A binder for this site on a bacterial MarR family transcriptional regulator faced a mixed chemical problem: it had to cover helices rich in leucine, valine and phenylalanine while accommodating the arginines among them and the polar backbone of neighbouring loops.

The target sequence was: MLETIAVFFLLRAVGKRMGAVTAADGGYWGVLRSLKLAGAQTVPQLARSRPVSRQHIQKLAKEMIADGVIELIDNPAHQRSKLLRLTLKGEAVFQEITDRVAQEAESLAQGMDTEALQVSVKVLQQLREKLKQTLA

The starting design, a three-helix minibinder of 76 residues, was: SDLSLSELLVEFVDEGLDVGTYAYAIYLKKAHRETGRPRYLEIAEAAMDEGPEAKSWIEGMPAVVAEVERDLARAQ

Backbone model:
Amino acid sequence: MLETIAVFFLLRAVGKRMGAVTAADGGYWGVLRSLKLAGAQTVPQLARSRPVSRQHIQKLAKEMIADGVIELIDNPAHQRSKLLRLTLKGEAVFQEITDRVAQEAESLAQGMDTEALQVSVKVLQQLREKLKQTLA
Amino acid sequence: SDLSLSELLVEFVDEGLDVGTYAYAIYLKKAHRETGRPRYLEIAEAAMDEGPEAKSWIEGMPAVVAEVERDLARAQ
């Protein structure tokens, strides 16, 4: 357990260096990235893929809407549930962060084994799902 | 479907932070069960509410871990 927590601090320090995780953006990165990769989603859909509460996602979404980086749109599948979508400003903010993250990540990734990293990501995804089920 | 090396590193960090958040919450829920201290459950719930990007539980994590380990050592 202590080694896992120590690795977590290392990964957080790496994420901060890349600009991917920052307390200053209030957690916007994860939401922006999810919407960019998976498209428009409801609040419950966003919450299912993240280790945060639905209430926290709702609070974060309200702040992001107020800042003009995401917006509510009608849900053609379910008229009573709204989808969150990136705005043009949100796309620009995401692209700016992505460019900074890519620059730092490319520097840190030099000499790393691509195939080993691919396998490691798959293992972490499986472990994340198993741990999530343990907490449920 | 083919991610660049830098995109893979970003994904690795992102997945690792989620794993770390879940692992911390499980550790604290176990500490709560073993010590009876409601504080550990409260911290676990805050970590799950706010996630790996939250400031409130992240800054306190080393001190909380040290406290848990002291409590567990005393119980033995």

All structures were computed, and every effect on binding should be read as a prediction from those models rather than a measurement.

In round 1, mutating the binder's valine 19 to tryptophan, tyrosine 27 to isoleucine and methionine 48 to isoleucine made the modelled interaction far weaker. No reliable binding mode emerged, and the starting design remained the current lead. Val19 had rested against target Leu124, Leu127 and Arg128, where an indole may have been too bulky.

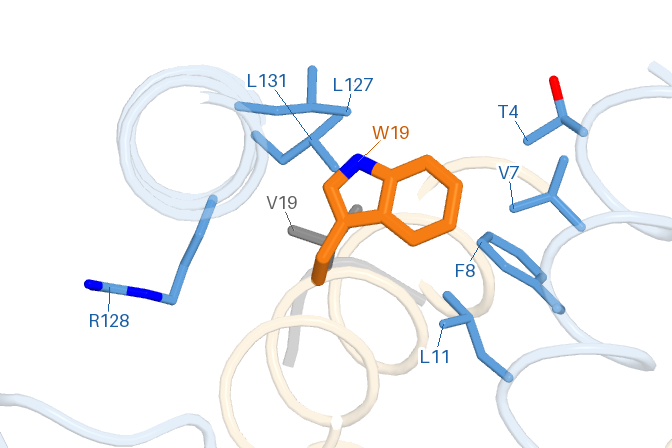
Valine 19 to tryptophan near target Leu127 and Arg128, with the old side chain gray, the new one orange and target residues blue. Only one of the repeated predictions is pictured each time, with dashes for its possible hydrogen bonds; some don't hold up in repeat predictions, and the text doesn't count them.

Round 2 changed alanine 46 to arginine and methionine 48 to leucine, and the modelled interaction became stronger. In helix 2, Leu48 kept methionine's contact with target Leu135 and added backbone hydrogen bonds to target Val52 and Ser53. Position 46 made no lasting contact in either form, suggesting, without proof, that leucine helped seat the backbone against the target loop. Both mutations were carried forward.

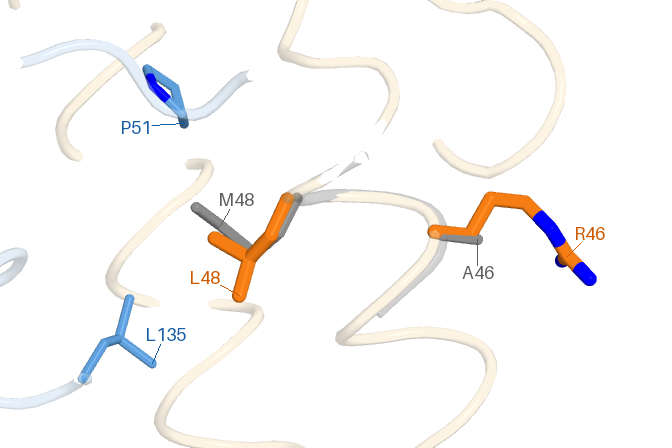
Methionine 48 to leucine and alanine 46 to arginine, with target Pro51 and Leu135.

Round 3, with phenylalanine 12 to isoleucine, lysine 29 to isoleucine and leucine 48 to glutamate, was expected to give a weaker binder than the current lead. Ile12 exchanged target Leu11 for Val121, and Ile29 only grazed target Leu135. Glu48 lost both that leucine and the backbone hydrogen bonds, consistent with a carboxylate suiting a nonpolar neighbour poorly.

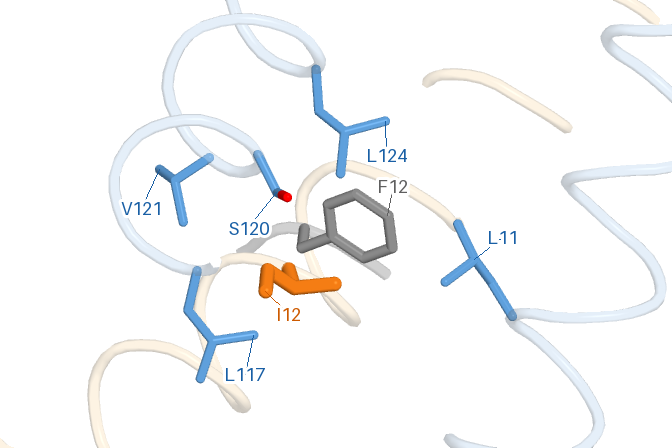
Phenylalanine 12 to isoleucine among target Leu11, Val121 and Leu124.

In round 4, valine 13 to alanine, glycine 16 to arginine and proline 62 to tryptophan greatly weakened the modelled interaction. The binder could not be placed with confidence. Gly16 had lain close to target Leu11 and Leu124, perhaps leaving no room for arginine, while alanine offered less surface to target Val14 and Met18.

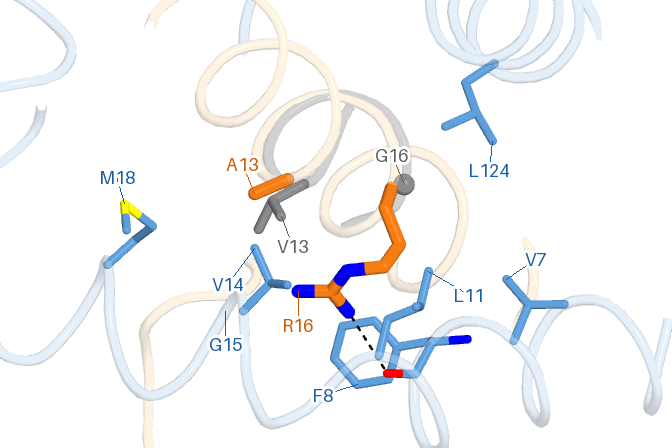
Glycine 16 to arginine and valine 13 to alanine near target Leu11, Met18 and Leu124.

Round 5 combined leucine 9 to isoleucine, tyrosine 22 to histidine and leucine 48 to isoleucine, and a weaker binder was expected. His22 lost tyrosine's hydrogen bond to the target Arg50 backbone and its contacts with target Pro51 and Arg128. Ile48 still touched target Leu135 but lacked the backbone bonds, so hydrophobicity alone seemed insufficient there.

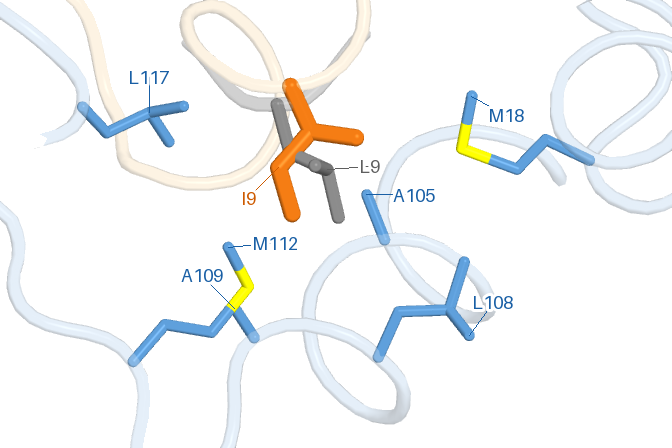
Leucine 9 to isoleucine among target Met18, Ala105 and Leu108.

The modelled effect of round 6, aspartate 18 to glutamate and leucine 48 to phenylalanine, was a weaker interaction. Glu18 gained a salt bridge to target Arg128, but binder residues 48 and 49 lost their backbone hydrogen bonds to the target loop. The ring, now against target Pro51 and Val52, may have held the backbones apart.

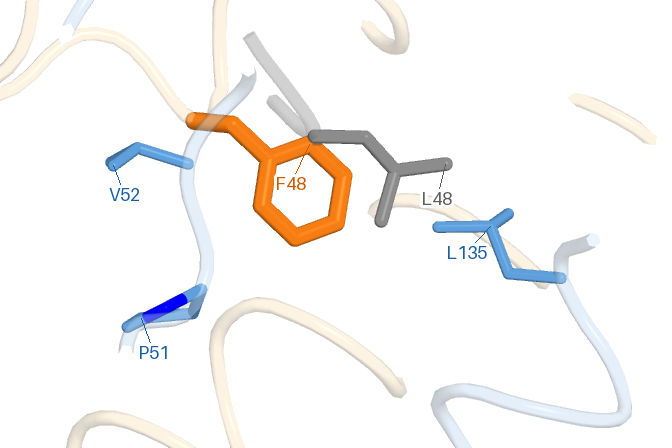
Leucine 48 to phenylalanine beside target Pro51, Val52 and Leu135.

Round 7 changed valine 13 to isoleucine, glutamate 15 to lysine and glycine 20 to aspartate, and was expected to yield a far weaker binder. Its placement was uncertain. Glu15 had paired with target Arg128, which lysine would probably repel, and aspartate put a charge where glycine had brushed target Phe8.

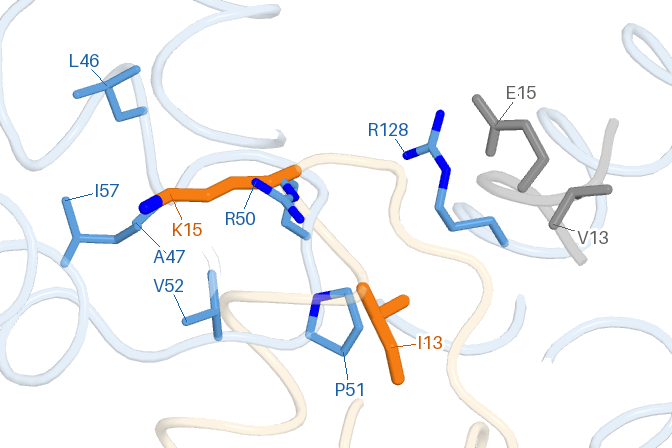
Glutamate 15 to lysine and valine 13 to isoleucine, laid onto the earlier pose, with target Arg50, Pro51 and Arg128.

In round 8, tyrosine 27 to leucine, proline 52 to lysine and alanine 54 to leucine weakened the modelled interaction. Leu27 shifted from target Met1 to Leu2 and Ile5, while Leu54 remained peripheral. Lys52 traded proline's contact with target Phe8 for a backbone hydrogen bond to target Arg12, and may have loosened the binder's loop.

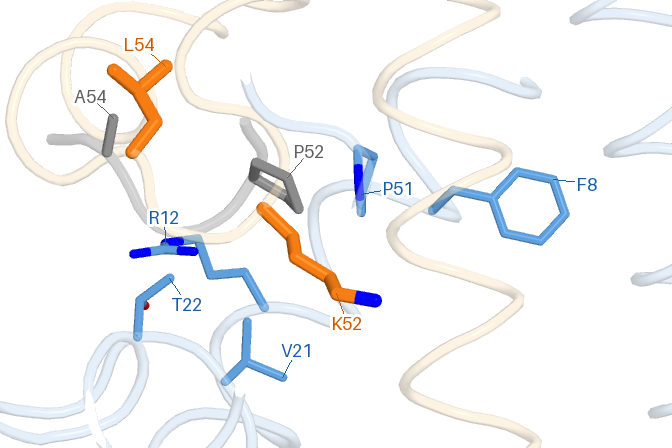
Proline 52 to lysine and alanine 54 to leucine near target Phe8 and Arg12.

Round 9 introduced threonine 21 to glutamate, aspartate 49 to phenylalanine and glutamate 50 to glutamine, and the modelled interaction grew weaker. Phe49 replaced residue 50 against target His56 but gave up aspartate's hydrogen bonds to target Ser53. A new salt bridge from Glu21 to target Arg50 apparently did not compensate.

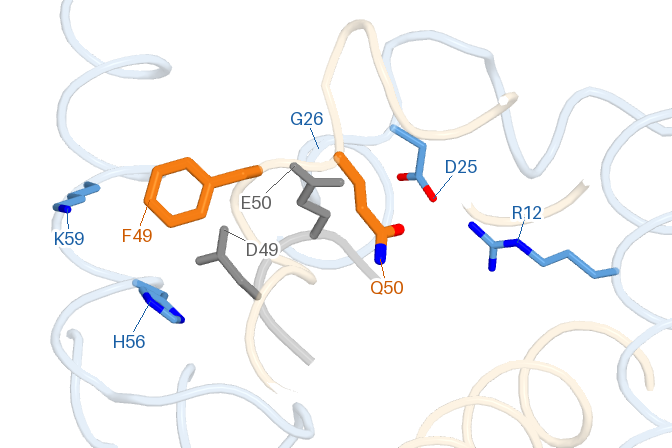
Aspartate 49 to phenylalanine and glutamate 50 to glutamine near target His56, with the old binder laid onto the new pose.

Serine 6 to leucine and valine 19 to glutamate, in round 10, were expected to make a much weaker binder. Leu6 stayed against target Ala105. Glu19 lay among target Leu124, Leu127 and Leu131 without forming a salt bridge to the adjacent Arg128, so the likely cost was burying an unpaired charge.

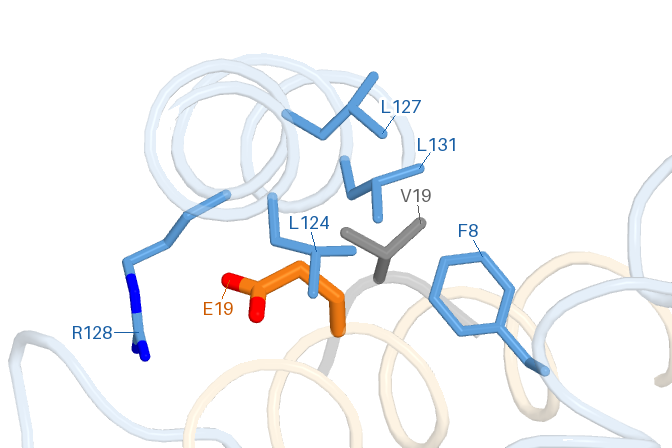
Valine 19 to glutamate among target Leu124, Leu127, Arg128 and Leu131.

With tyrosine 24 to histidine, leucine 48 to methionine and glutamate 53 to aspartate in round 11, the modelled interaction became weaker. His24 reached target Ile5 and Phe8, and Asp53 made a backbone hydrogen bond to target Arg12. Restoring methionine, however, coincided with losing the bonds to target Val52 and Ser53, supporting the interpretation of round 2.

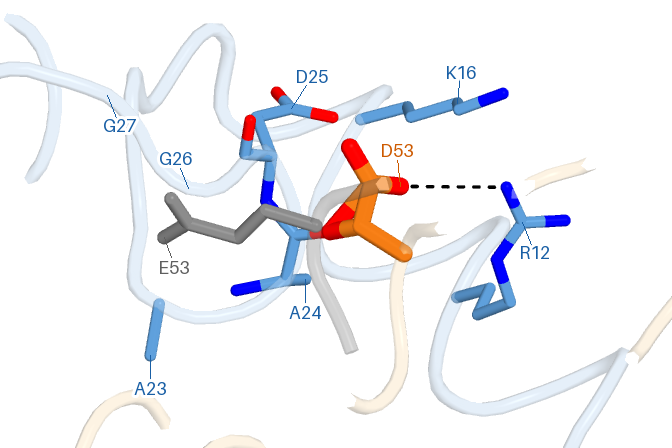
Glutamate 53 to aspartate near target Arg12 and Gly27.

Round 12 changed leucine 8 to asparagine, aspartate 14 to glutamate and valine 19 to arginine, sharply weakening the modelled interaction. No dependable arrangement was found. Leu8 had covered target Leu117, and Val19 target Leu124 and Leu127, so polar replacements plausibly mismatched both patches.

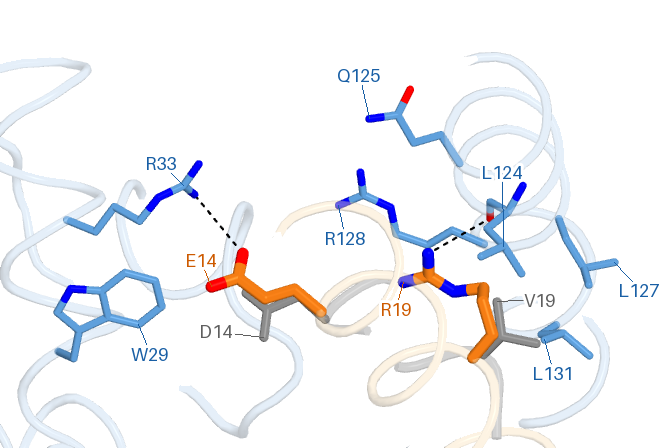
Valine 19 to arginine and aspartate 14 to glutamate, with target Arg33, Leu124 and Arg128.

In round 13, serine 6 to alanine, valine 19 to lysine and isoleucine 26 to valine gave what was expected to be a far weaker binder. The complex was too uncertain to inspect. Lysine would have brought positive charge among leucines and beside target Arg128, while valine shortened a side chain that had reached target Leu131.

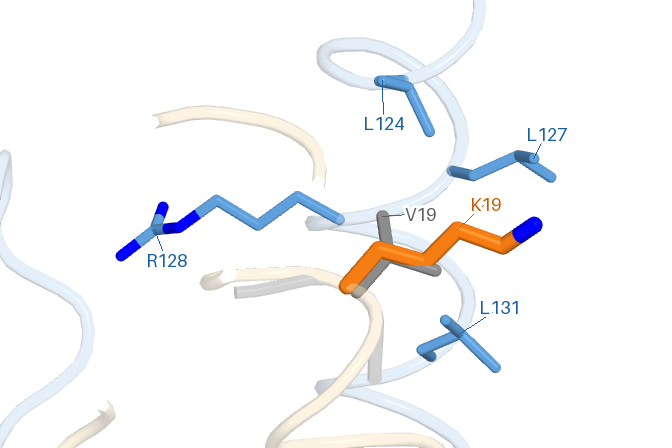
Valine 19 to lysine beside target Leu124, Leu127 and Arg128.

Round 14 combined leucine 8 to glutamate, phenylalanine 12 to leucine and valine 65 to isoleucine, and the modelled interaction strengthened. Glu8 still lay against target Leu117 and Gln118, and Ile65 made only glancing contacts. Leu12 exchanged target Leu117 for Val121 while keeping Leu11, which isoleucine had lost in round 3. Leucine may therefore have fitted better, although its contribution was not isolated. This variant became the current lead.

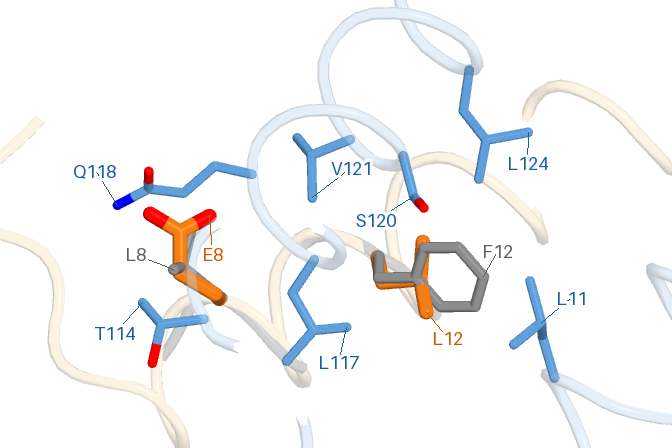
Phenylalanine 12 to leucine and leucine 8 to glutamate, with target Leu11, Leu117 and Val121.

Leucine 17 to tyrosine, tyrosine 24 to aspartate and leucine 48 to isoleucine, in round 15, left the modelled interaction far weaker. Without a trustworthy complex, the cause was unclear. The mutations put at risk the packing of Leu17 against target Phe8 and Arg12, that of Tyr24 against target Ile5, and the backbone bond to target Val52.

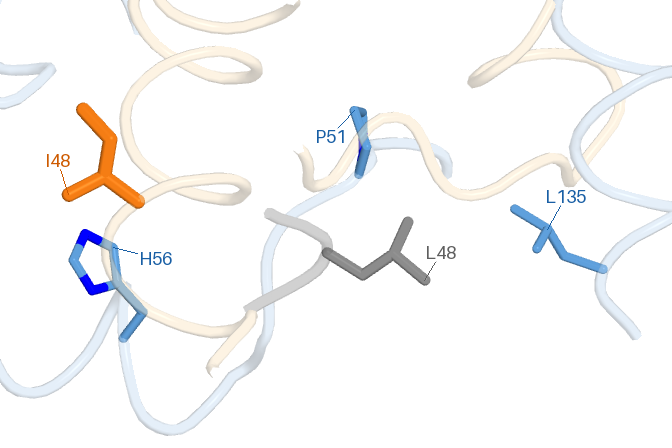
Leucine 48 to isoleucine, laid onto the earlier pose, with target Pro51, His56 and Leu135.

Round 16 changed valine 19 to isoleucine, aspartate 49 to asparagine and isoleucine 58 to phenylalanine, and a much weaker binder was expected. All three positions kept their partners, with Ile19 adding target Leu131 and Phe58 target Phe9. Elsewhere, binder Tyr22 lost its hydrogen bond and Ala23 and Tyr24 lost packing, hinting that helix 1 had shifted, but the contacts did not explain so large a decline.

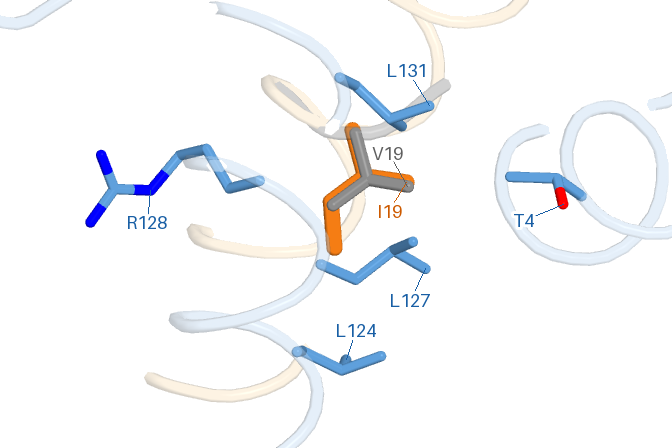
Valine 19 to isoleucine among target Leu124, Leu127 and Leu131.

In round 17, glutamate 11 to arginine, aspartate 14 to glutamate and glutamate 53 to tyrosine were expected to produce a stronger binder. Tyr53 gave up a hydrogen bond to target Gly27 but extended its packing to target Val21. Arg11 replaced a salt bridge to target Arg33 with a like-charge approach, possibly offset because binder Glu14 now packed against that arginine as well as pairing with it, and binder Glu7 also paired with it. All three mutations entered the current lead.

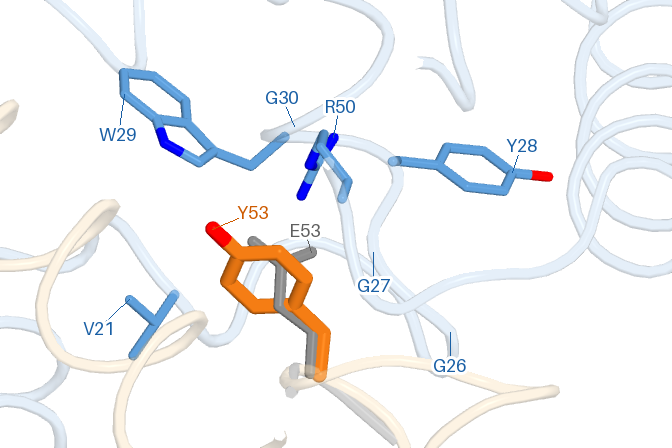
Glutamate 53 to tyrosine beside target Val21 and Gly27.

Round 18 changed leucine 5 to methionine, tyrosine 22 to tryptophan and isoleucine 26 to valine, and the modelled interaction became far weaker. Met5 gained target Met112 and Asp113, but Val26 no longer reached target Leu131. Trp22, like histidine earlier, lost target Pro51 and the bond to the Arg50 backbone, suggesting that tyrosine's hydroxyl and shape both mattered.

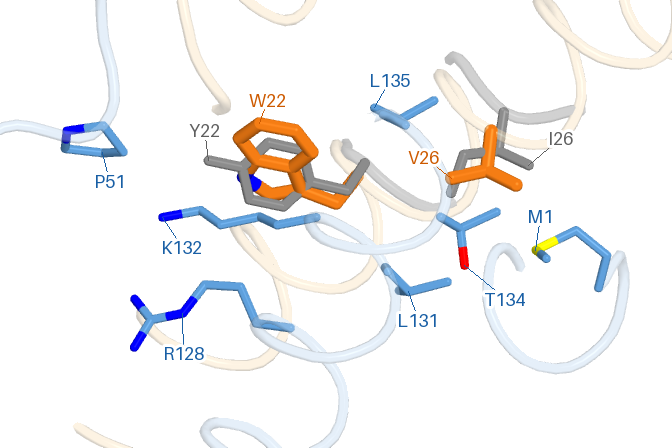
Tyrosine 22 to tryptophan and isoleucine 26 to valine, with target Pro51, Leu131 and Leu135.

The best design was that of round 17, which included the mutations of rounds 2 and 14 and was expected to be a far stronger binder than the starting design.

Its sequence was: SDLSLSEELVRLVEEGLDVGTYAYAIYLKKAHRETGRPRYLEIAERALDEGPYAKSWIEGMPAVIAEVERDLARAQ

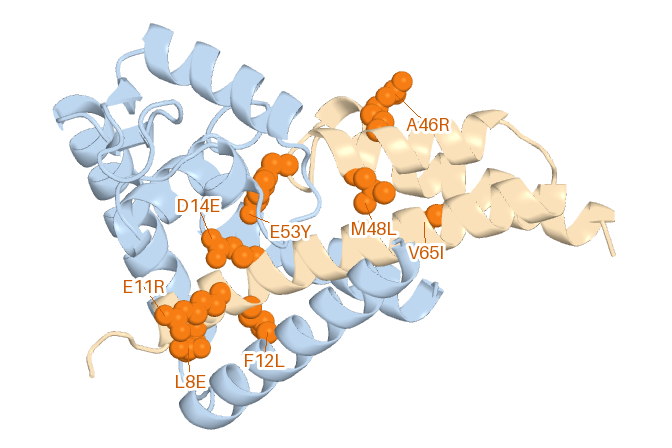
The final complex, with the target pale blue, the binder pale orange and side chains differing from the start as orange spheres.

Overall, the predictions favored a nonpolar face on binder helix 1, formed by Leu5, Leu9, Leu12, Val13, Leu17, Val19 and Ile26, with Trp57, Ile58 and Met61 of helix 3 covering target Phe8 and Phe9. Binder Tyr22, Leu48 and Asp49 hydrogen-bonded to the target loop from Arg50 to Ser53, acidic residues at binder positions 7, 14, 15 and 18 met the target's arginines, and binder Tyr53 lay against a second loop. Although mutations were never tested singly, the models argued against charge or extra bulk at binder position 19, other rings at 22, and replacing leucine at 48. Added contacts were generally not favored when they came at the expense of hydrogen bonds to the target's Arg50 to Ser53 loop.